# A minibinder for GreA, swap by swap

The target is transcription elongation factor GreA from Bacteroidota.

Target sequence: METPTYLTKEGFEKLKNKLNKLIHEERPQIAQMIAEAREKGDITENAEYDAAKDAQSKLENEISQLQLLLANVKIIEEDEIDKSQVRILTVVTIKNLSNNQIISYKLVPDKEADLKQKHLGINSPVAQALLGKKIDDIVEINVPAGIIKYKILKIE

Starting binder: QEMTLEELKQELGQVEEEKLIVLINLYKNPGGPYYDENEAFYRELRREIRKLRAEIAAAEAAQ

The predicted pose of the binder on its target:
């Protein structure tokens, strides 16, 4: 019926913890805000009440979205990954051959992607170029300015 | 805490490479679901690069 969401065990637990906080901490806080706004009089022209109701709506939508996502999850196991080649859940260290800079990224399911944390979604263009490669392979990426060459230094 | 000139130059190179990776994503996935988040991060990296370049210039002037 619905396609499953692929997550690591860690990613699944993080989302479960987020859902738990929304339900048990934020939802009661917003309910209290609404109750306090109602005690201040006419709710039809009460900006505090309107703001609290807007926050409630956003919270309930976020809760609903997380519940739907978590209801249909399949877990990807890290310890089953062959690390002789670049695969999902491997950490790949690459060297830019034009400036000798070295950078590392973990290849993750797209739902867990976060470039600030160096988590590269598996369907991103750089990840796609790296998949299946081995240590010492050179990967070429075409950009308008030319070709960028990366050498794979480490897969862990 | 103060970074040495060499540490500043190394950090600049790292941030410039990270910016390049983000730029490749933006270029090849225009209008994708994460485009706005990645564009915001790209702008953050540009700001960090400007700050590092100013710090390097100040450190070189002090030598």
């Amino acid at each position: 019926m619905e396609t499953p969401t692929y997550l690591t065990k860690e990613g699944f637990e993080k989302l479960k913890n987020k859902l738990n906080k929304l339900i048990h901490e934020e939802r009661p806080q917003i309910a209290q805000m609404i109750a306090e706004a109602r005690e201040k009089g006419d709710i039809t022209e009460n900006a505090e009440y309107d703001a609290a109701k807007d926050a409630q709506s956003k919270l309930e939508n976020e809760i609903s979205q997380l519940q739907l996502l978590l209801a249909n999850v399949k877990i990807i196991e890290e310890d089953e990954i062959d690390k002789s080649q670049v695969r999902i859940l491997t950490v790949v260290t690459i060297k830019n051959l034009s400036n000798n800079q070295i950078i590392s990224y973990k290849l993750v399911p797209d739902k867990e992607a976060d470039l600030k944390q160096k988590h590269l979604g598996i369907n991103s263009p750089v990840a796609q170029a790296l998949l299946g490669k081995k240590i010492d392979d050179i990967v070429e990426i075409n950009v308008p300015a030319g070709i960028i060459k990366y050498k794979i230094l480490k897969i862990e | 805490q103060e970074m040495t000139l060499e540490e500043l130059k190394q950090e600049l190179g790292q941030v410039e490479e990270e910016k390049l990776i983000v730029l490749i994503n933006l270029y090849k996935n225009p209008g994708g679901p994460y485009y706005d988040e990645n564009e915001a991060f790209y702008r953050e990296l540009r700001r960090e690069i400007r700050k590092l370049r100013a710090e390097i210039a100040a450190a070189e002037a002090a030598q």

All structures and effects on binding described here are computed by a model, not measured.

## Round 1: E18A

E18A is predicted to diminish binding. The binder's Glu18, on helix 1, lies against the target's Ile103 and Lys118, whereas alanine only grazes Ile103 and Tyr105. The likely cost is reach, and perhaps a negative charge beside the lysine. The starting design remains the running best.

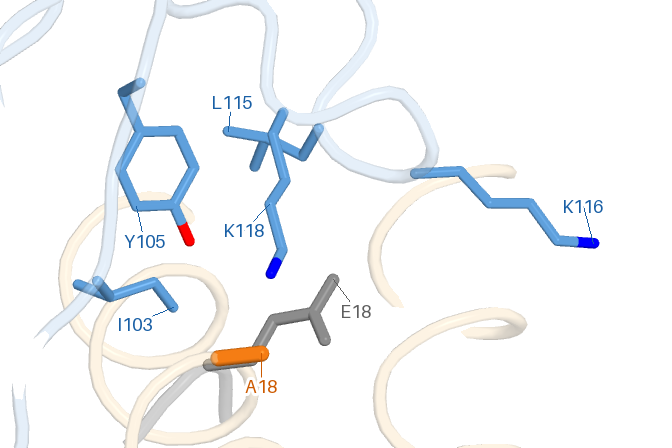
E18A near target Ile103, Tyr105 and Lys118, with the old side chain gray, the new one orange and target residues blue. Each close-up shows one of several predicted models, with close polar atoms joined by dashes; a bond that most other predictions lack is treated as absent in the text.

## Round 2: E17Y

With E17Y, the design is expected to be a much weaker binder. Glu17 hydrogen-bonds to the target's Asn96, Asn99 and Tyr150 while resting against Gln101 and Ile103. The tyrosine variant cannot be placed reliably on the target, plausibly because a bulky ring is a poor substitute for a carboxylate that accepts hydrogen bonds from several directions.

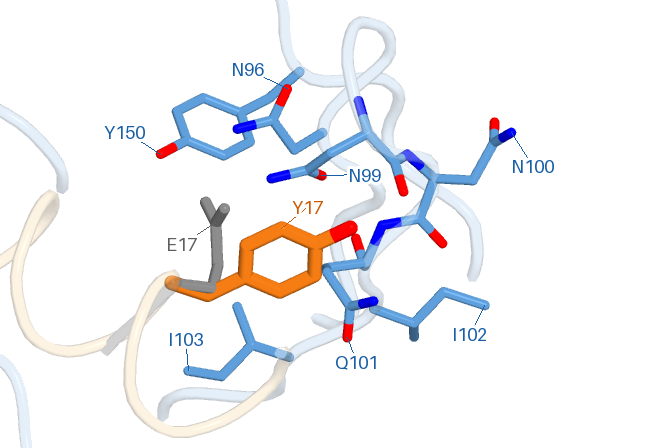
E17Y, laid onto the earlier design's pose, among target Asn96, Asn99, Gln101 and Tyr150.

## Round 3: L20M and F41W

Together, L20M and F41W are predicted to diminish binding. Met20 meets the target's Ile148 as leucine does, and Trp41, on helix 2, covers the target's Leu115 and Lys116 as phenylalanine does. The binder's Glu18 even gains a salt bridge to target Lys118. These contacts don't explain the loss, and neither swap is kept.

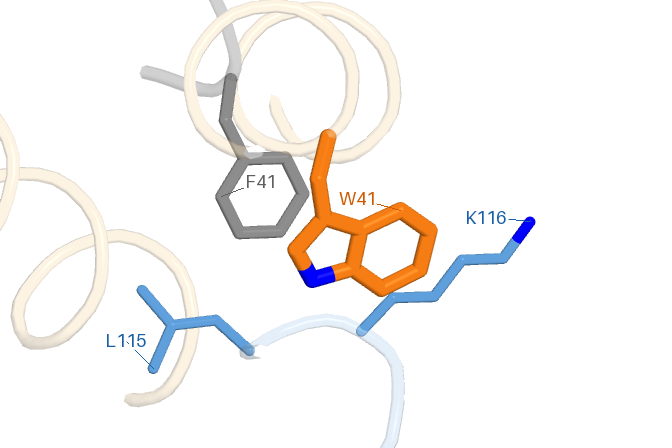
F41W beside target Leu115 and Lys116.

## Round 4: E18Y, L20A and F41L

The combination of E18Y, L20A and F41L is predicted to diminish binding sharply. No dependable complex emerges, so we can only reason from the old contacts. Tyrosine removes the acid beside the target's Lys118, alanine shortens the side chain on Ile148, and leucine offers Leu115 and Lys116 less surface than a ring. Any of these could contribute.

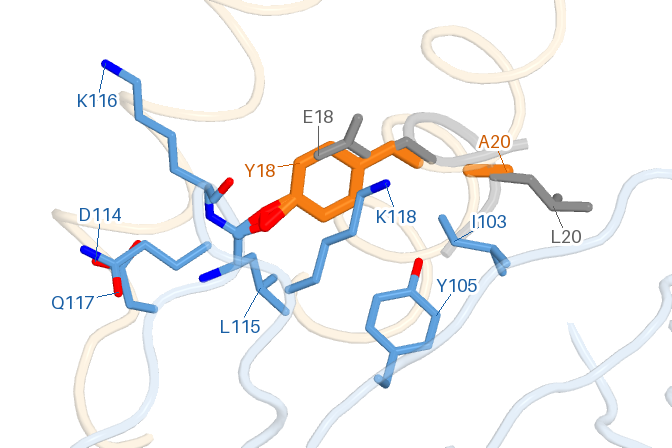
E18Y and L20A, with target residues including Ile103, Tyr105 and Lys118.

## Round 5: E18Y, V22M and E44W

A much weaker binder is expected from E18Y, V22M and E44W, and its position on the target is uncertain. In the running best, Val22 touches the target's Leu115, while Glu18 and Glu44 sit by Lys118 and Lys116, the latter pair forming a salt bridge. Replacing both acids with aromatics may suit this lysine-rich loop badly, though no swap is isolated.

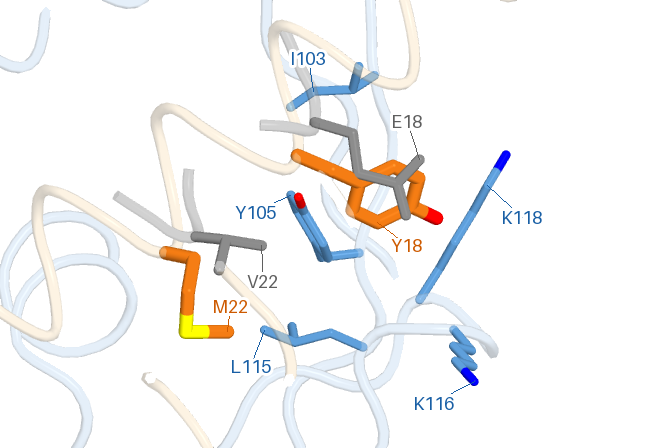
E18Y and V22M near target Ile103, Leu115 and Lys118.

## Round 6: N38R

N38R alone is predicted to diminish binding greatly. Asn38, on helix 2, only brushes the target's Leu115, and the arginine variant has no trustworthy pose. So light a contact hardly explains the drop, but a long cation may be unwelcome near the target's Lys116 and Lys118.

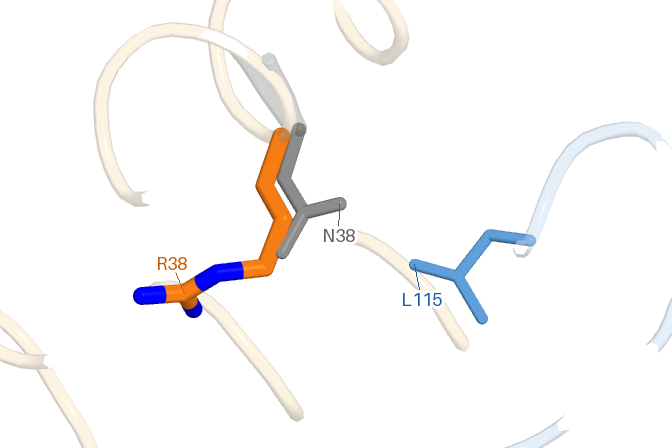
N38R next to target Leu115.

## Round 7: G13R

G13R is expected to make a weaker binder. Gly13 just skims the target's Gln101, and with arginine the model is unsure how the chains meet. The larger side chain might crowd the neighbouring hydrogen bonds from the binder's Gln14 and Glu17. The starting design is still the running best.

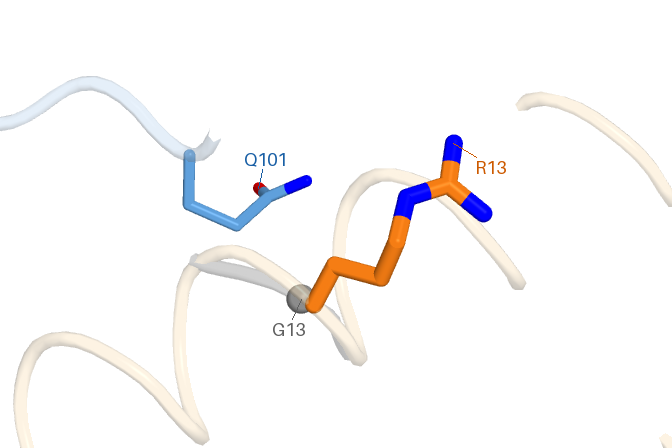
G13R next to target Gln101.

## Round 8: K28Y and E37Q

K28Y with E37Q is predicted to boost binding. Like the lysine, Tyr28 leans on the target's Pro125 and hydrogen-bonds to the backbone of Asn142. Gln37 comes faintly into contact with target Asp114, where Glu37 has no lasting partner. A ring may sit better on proline, and a neutral amide may ease repulsion from the aspartate, but the credit cannot be divided. Both swaps enter the running best.

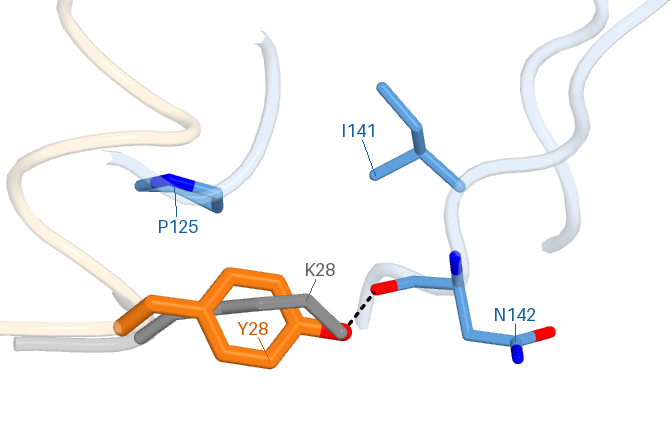
K28Y with target Pro125, Ile141 and Asn142.

## Round 9: N25E

The swap N25E is expected to give a stronger binder. Asparagine and glutamate both lie against the target's Leu115, so the contacts offer no clear explanation. Glutamate's greater helix propensity could help, as could its charge near a lysine-rich stretch of the target. Glu25 is carried forward.

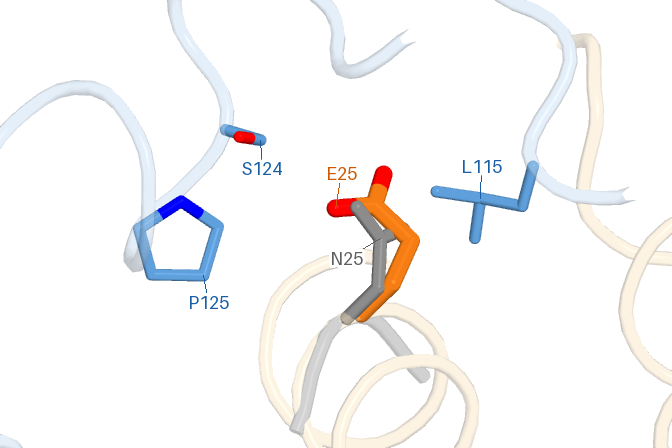
N25E with target Leu115, Ser124 and Pro125.

## Round 10: I21V and V22I

Pairing I21V with V22I is predicted to diminish binding. The binder's Ile21 nestles among the target's Tyr105, Val126 and Tyr150, but valine, one carbon smaller, reaches only Tyr105. Ile22 keeps valine's contact with target Leu115. An underfilled site at position 21 is the likelier cause, although the swaps are not tested separately.

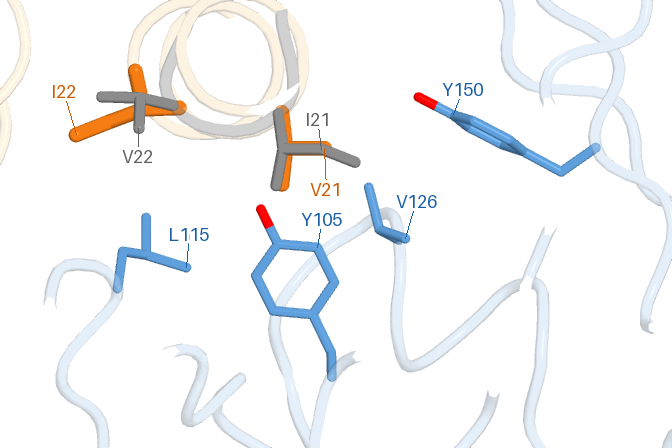
I21V and V22I against target Tyr105, Leu115, Val126 and Tyr150.

## Round 11: E17R, F41Y and E44Q

E17R, F41Y and E44Q yield what is expected to be a far weaker binder, with no reliable placement. Arginine cannot accept the hydrogen bonds that Glu17 takes from the target's Asn96, Asn99 and Tyr150. Glutamine gives up the salt bridge to Lys116, and tyrosine adds a hydroxyl to the ring lying on Leu115. Round 2 makes position 17 a natural suspect, without clearing the others.

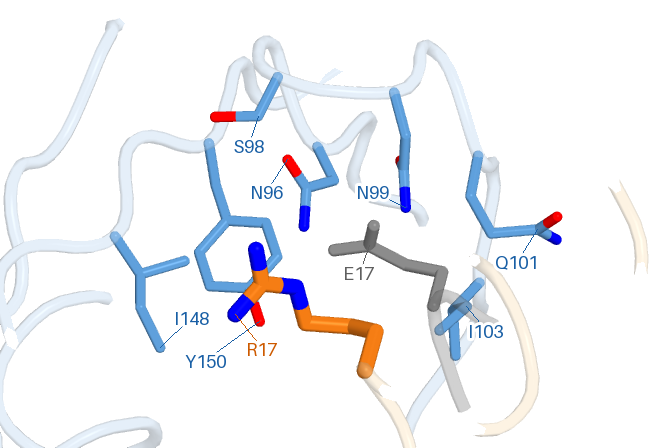
E17R among target Asn96, Asn99, Gln101 and Tyr150.

## Round 12: I56V

I56V is predicted to leave binding essentially unchanged. Neither side chain at this helix 2 position makes persistent contact with the target, which probably explains the indifference. The running best keeps Ile56.

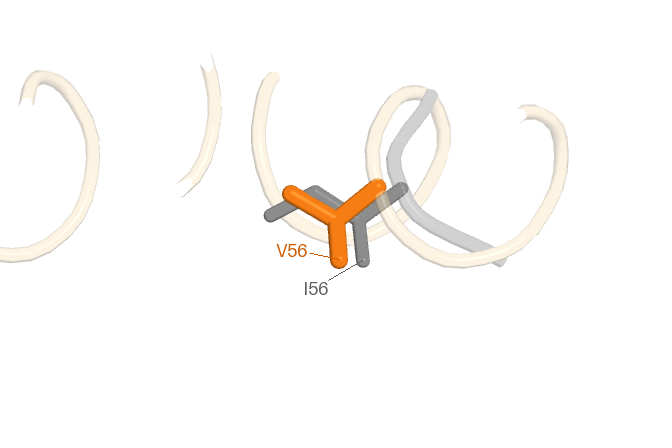
I56V, with no target residue close enough to be drawn.

## Round 13: Q10F, I21L and F41V

Binding is predicted to diminish steeply with Q10F, I21L and F41V. Phe10 loses glutamine's glancing touch on the target's Gln101. Leu21 retains Tyr105 and Val126 but trades Tyr150 for Ile103, and Val41 keeps Lys116 while losing Leu115.

Elsewhere, the binder's Tyr34 loses its hydrogen bond to the backbone of target Lys111. Glu18 gains a salt bridge to target Lys118 and Tyr28 settles against target Asn142, but these apparently cannot offset the looser fit.

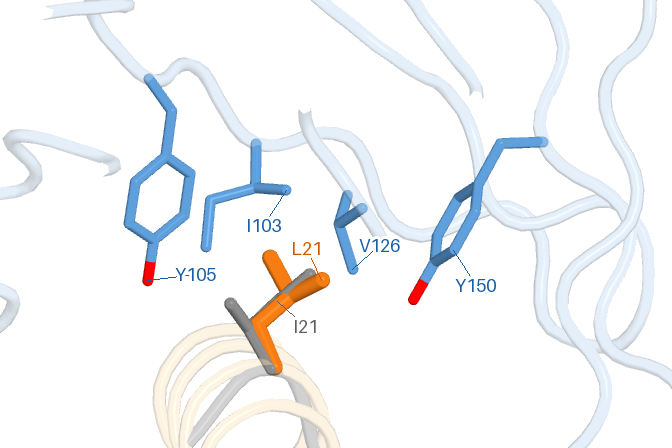
I21L among target Ile103, Tyr105, Val126 and Tyr150.

## Round 14: V22M and F41Y

V22M plus F41Y is expected to produce a much weaker binder. Met22 still touches the target's Leu115, but Tyr41 holds only Lys116, having lost phenylalanine's contact with that leucine. The hydroxyl may shift the ring, or the longer methionine may displace it. The design from round 9 remains the running best.

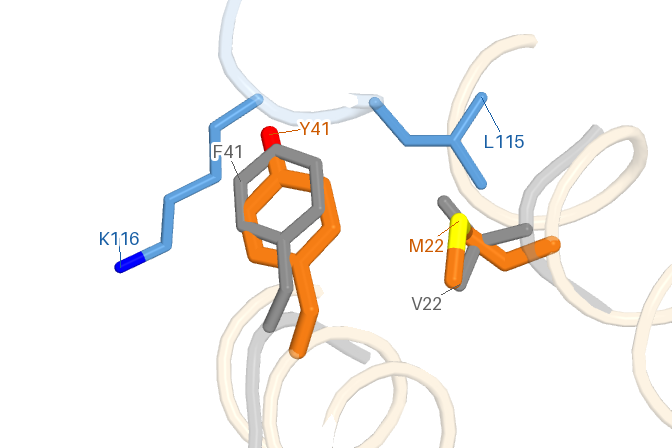
F41Y and V22M beside target Leu115 and Lys116.

## Round 15: L23Y, P33E and E39A

L23Y, P33E and E39A are together predicted to boost binding. None of the old residues engages the target consistently. Now Tyr23 lies on the target's Val143, and Glu33, in the loop between the binder's helices, forms a salt bridge with target Lys111. Ala39 stays out of contact. Widening the interface with both nonpolar and charged contacts plausibly explains the gain, and all three swaps join the running best.

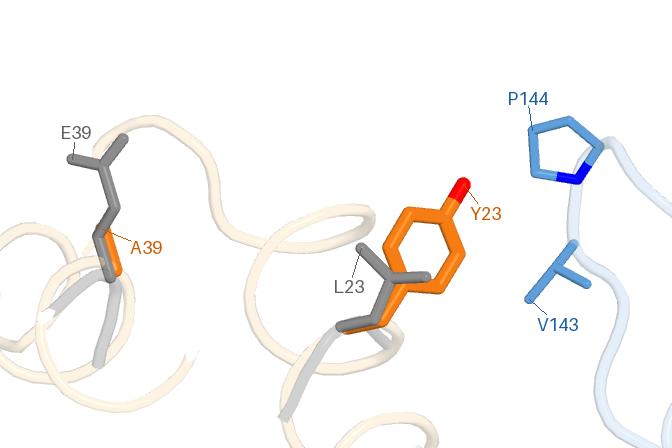
L23Y and E39A, with target Val143 and Pro144.

## Round 16: E17A, I24N and Y27D

With E17A, I24N and Y27D, a far weaker binder is expected, and the model finds no convincing complex. Alanine removes Glu17's hydrogen-bonding group. Asparagine puts a polar amide where Ile24 fits among the target's Pro125, Val126, Ile141 and Ile148, and aspartate replaces the ring on Pro144 with a charge. Each looks costly, and none is kept.

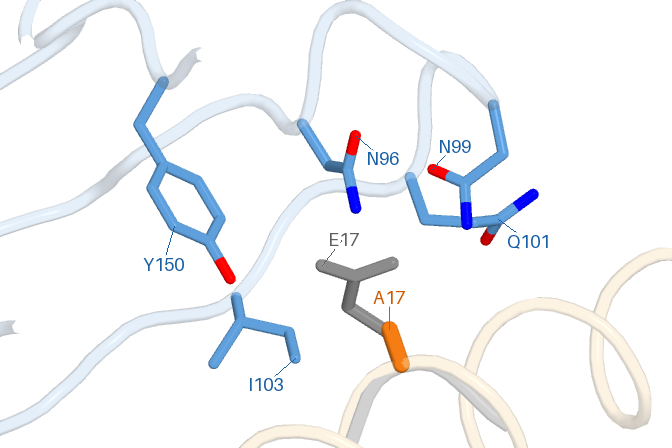
E17A among target Asn96, Asn99, Gln101 and Tyr150.

## The overall best design

The best design comes from round 15. It carries L23Y, N25E, K28Y, P33E, E37Q and E39A, has a confidently modelled interface, and is expected to be a much stronger binder than the start.

Final binder: QEMTLEELKQELGQVEEEKLIVYIELYYNPGGEYYDQNAAFYRELRREIRKLRAEIAAAEAAQ

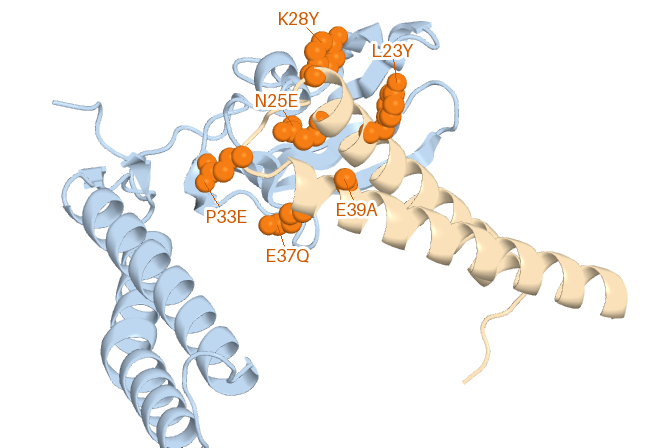
The final complex, with the target pale blue, the binder pale orange and side chains that differ from the start as orange spheres.

## What this target wants

The predictions favor a polar anchor on helix 1, with Glu17 hydrogen-bonded to the target's Asn96, Asn99 and Tyr150. Gln14, never varied, adds bonds to target Gln101 and the Ile102 backbone. Further along, they favor aliphatic side chains: Leu20 on the target's Ile148, Ile21 against Tyr105, Val126 and Tyr150, and Ile24 in the patch around Pro125. Tyrosines at binder positions 23, 27 and 28 cover the target's Val143, Pro144 and Pro125.

For the target's stretch from Asp110 to Lys118, the favored arrangement puts Val22, Glu25 and Phe41 on Leu115, with Tyr34 hydrogen-bonding to the backbone. Acids face the lysines: Glu33 to Lys111, Glu44 to Lys116 and Glu18 to Lys118.

Single swaps argue against tyrosine at binder position 17, alanine at 18, and arginine at 13 or 38. Every variant that alters Ile21 or Phe41 is also predicted to bind more weakly, though always alongside other swaps. The predictions therefore favor preserving these central contacts and building outward from them.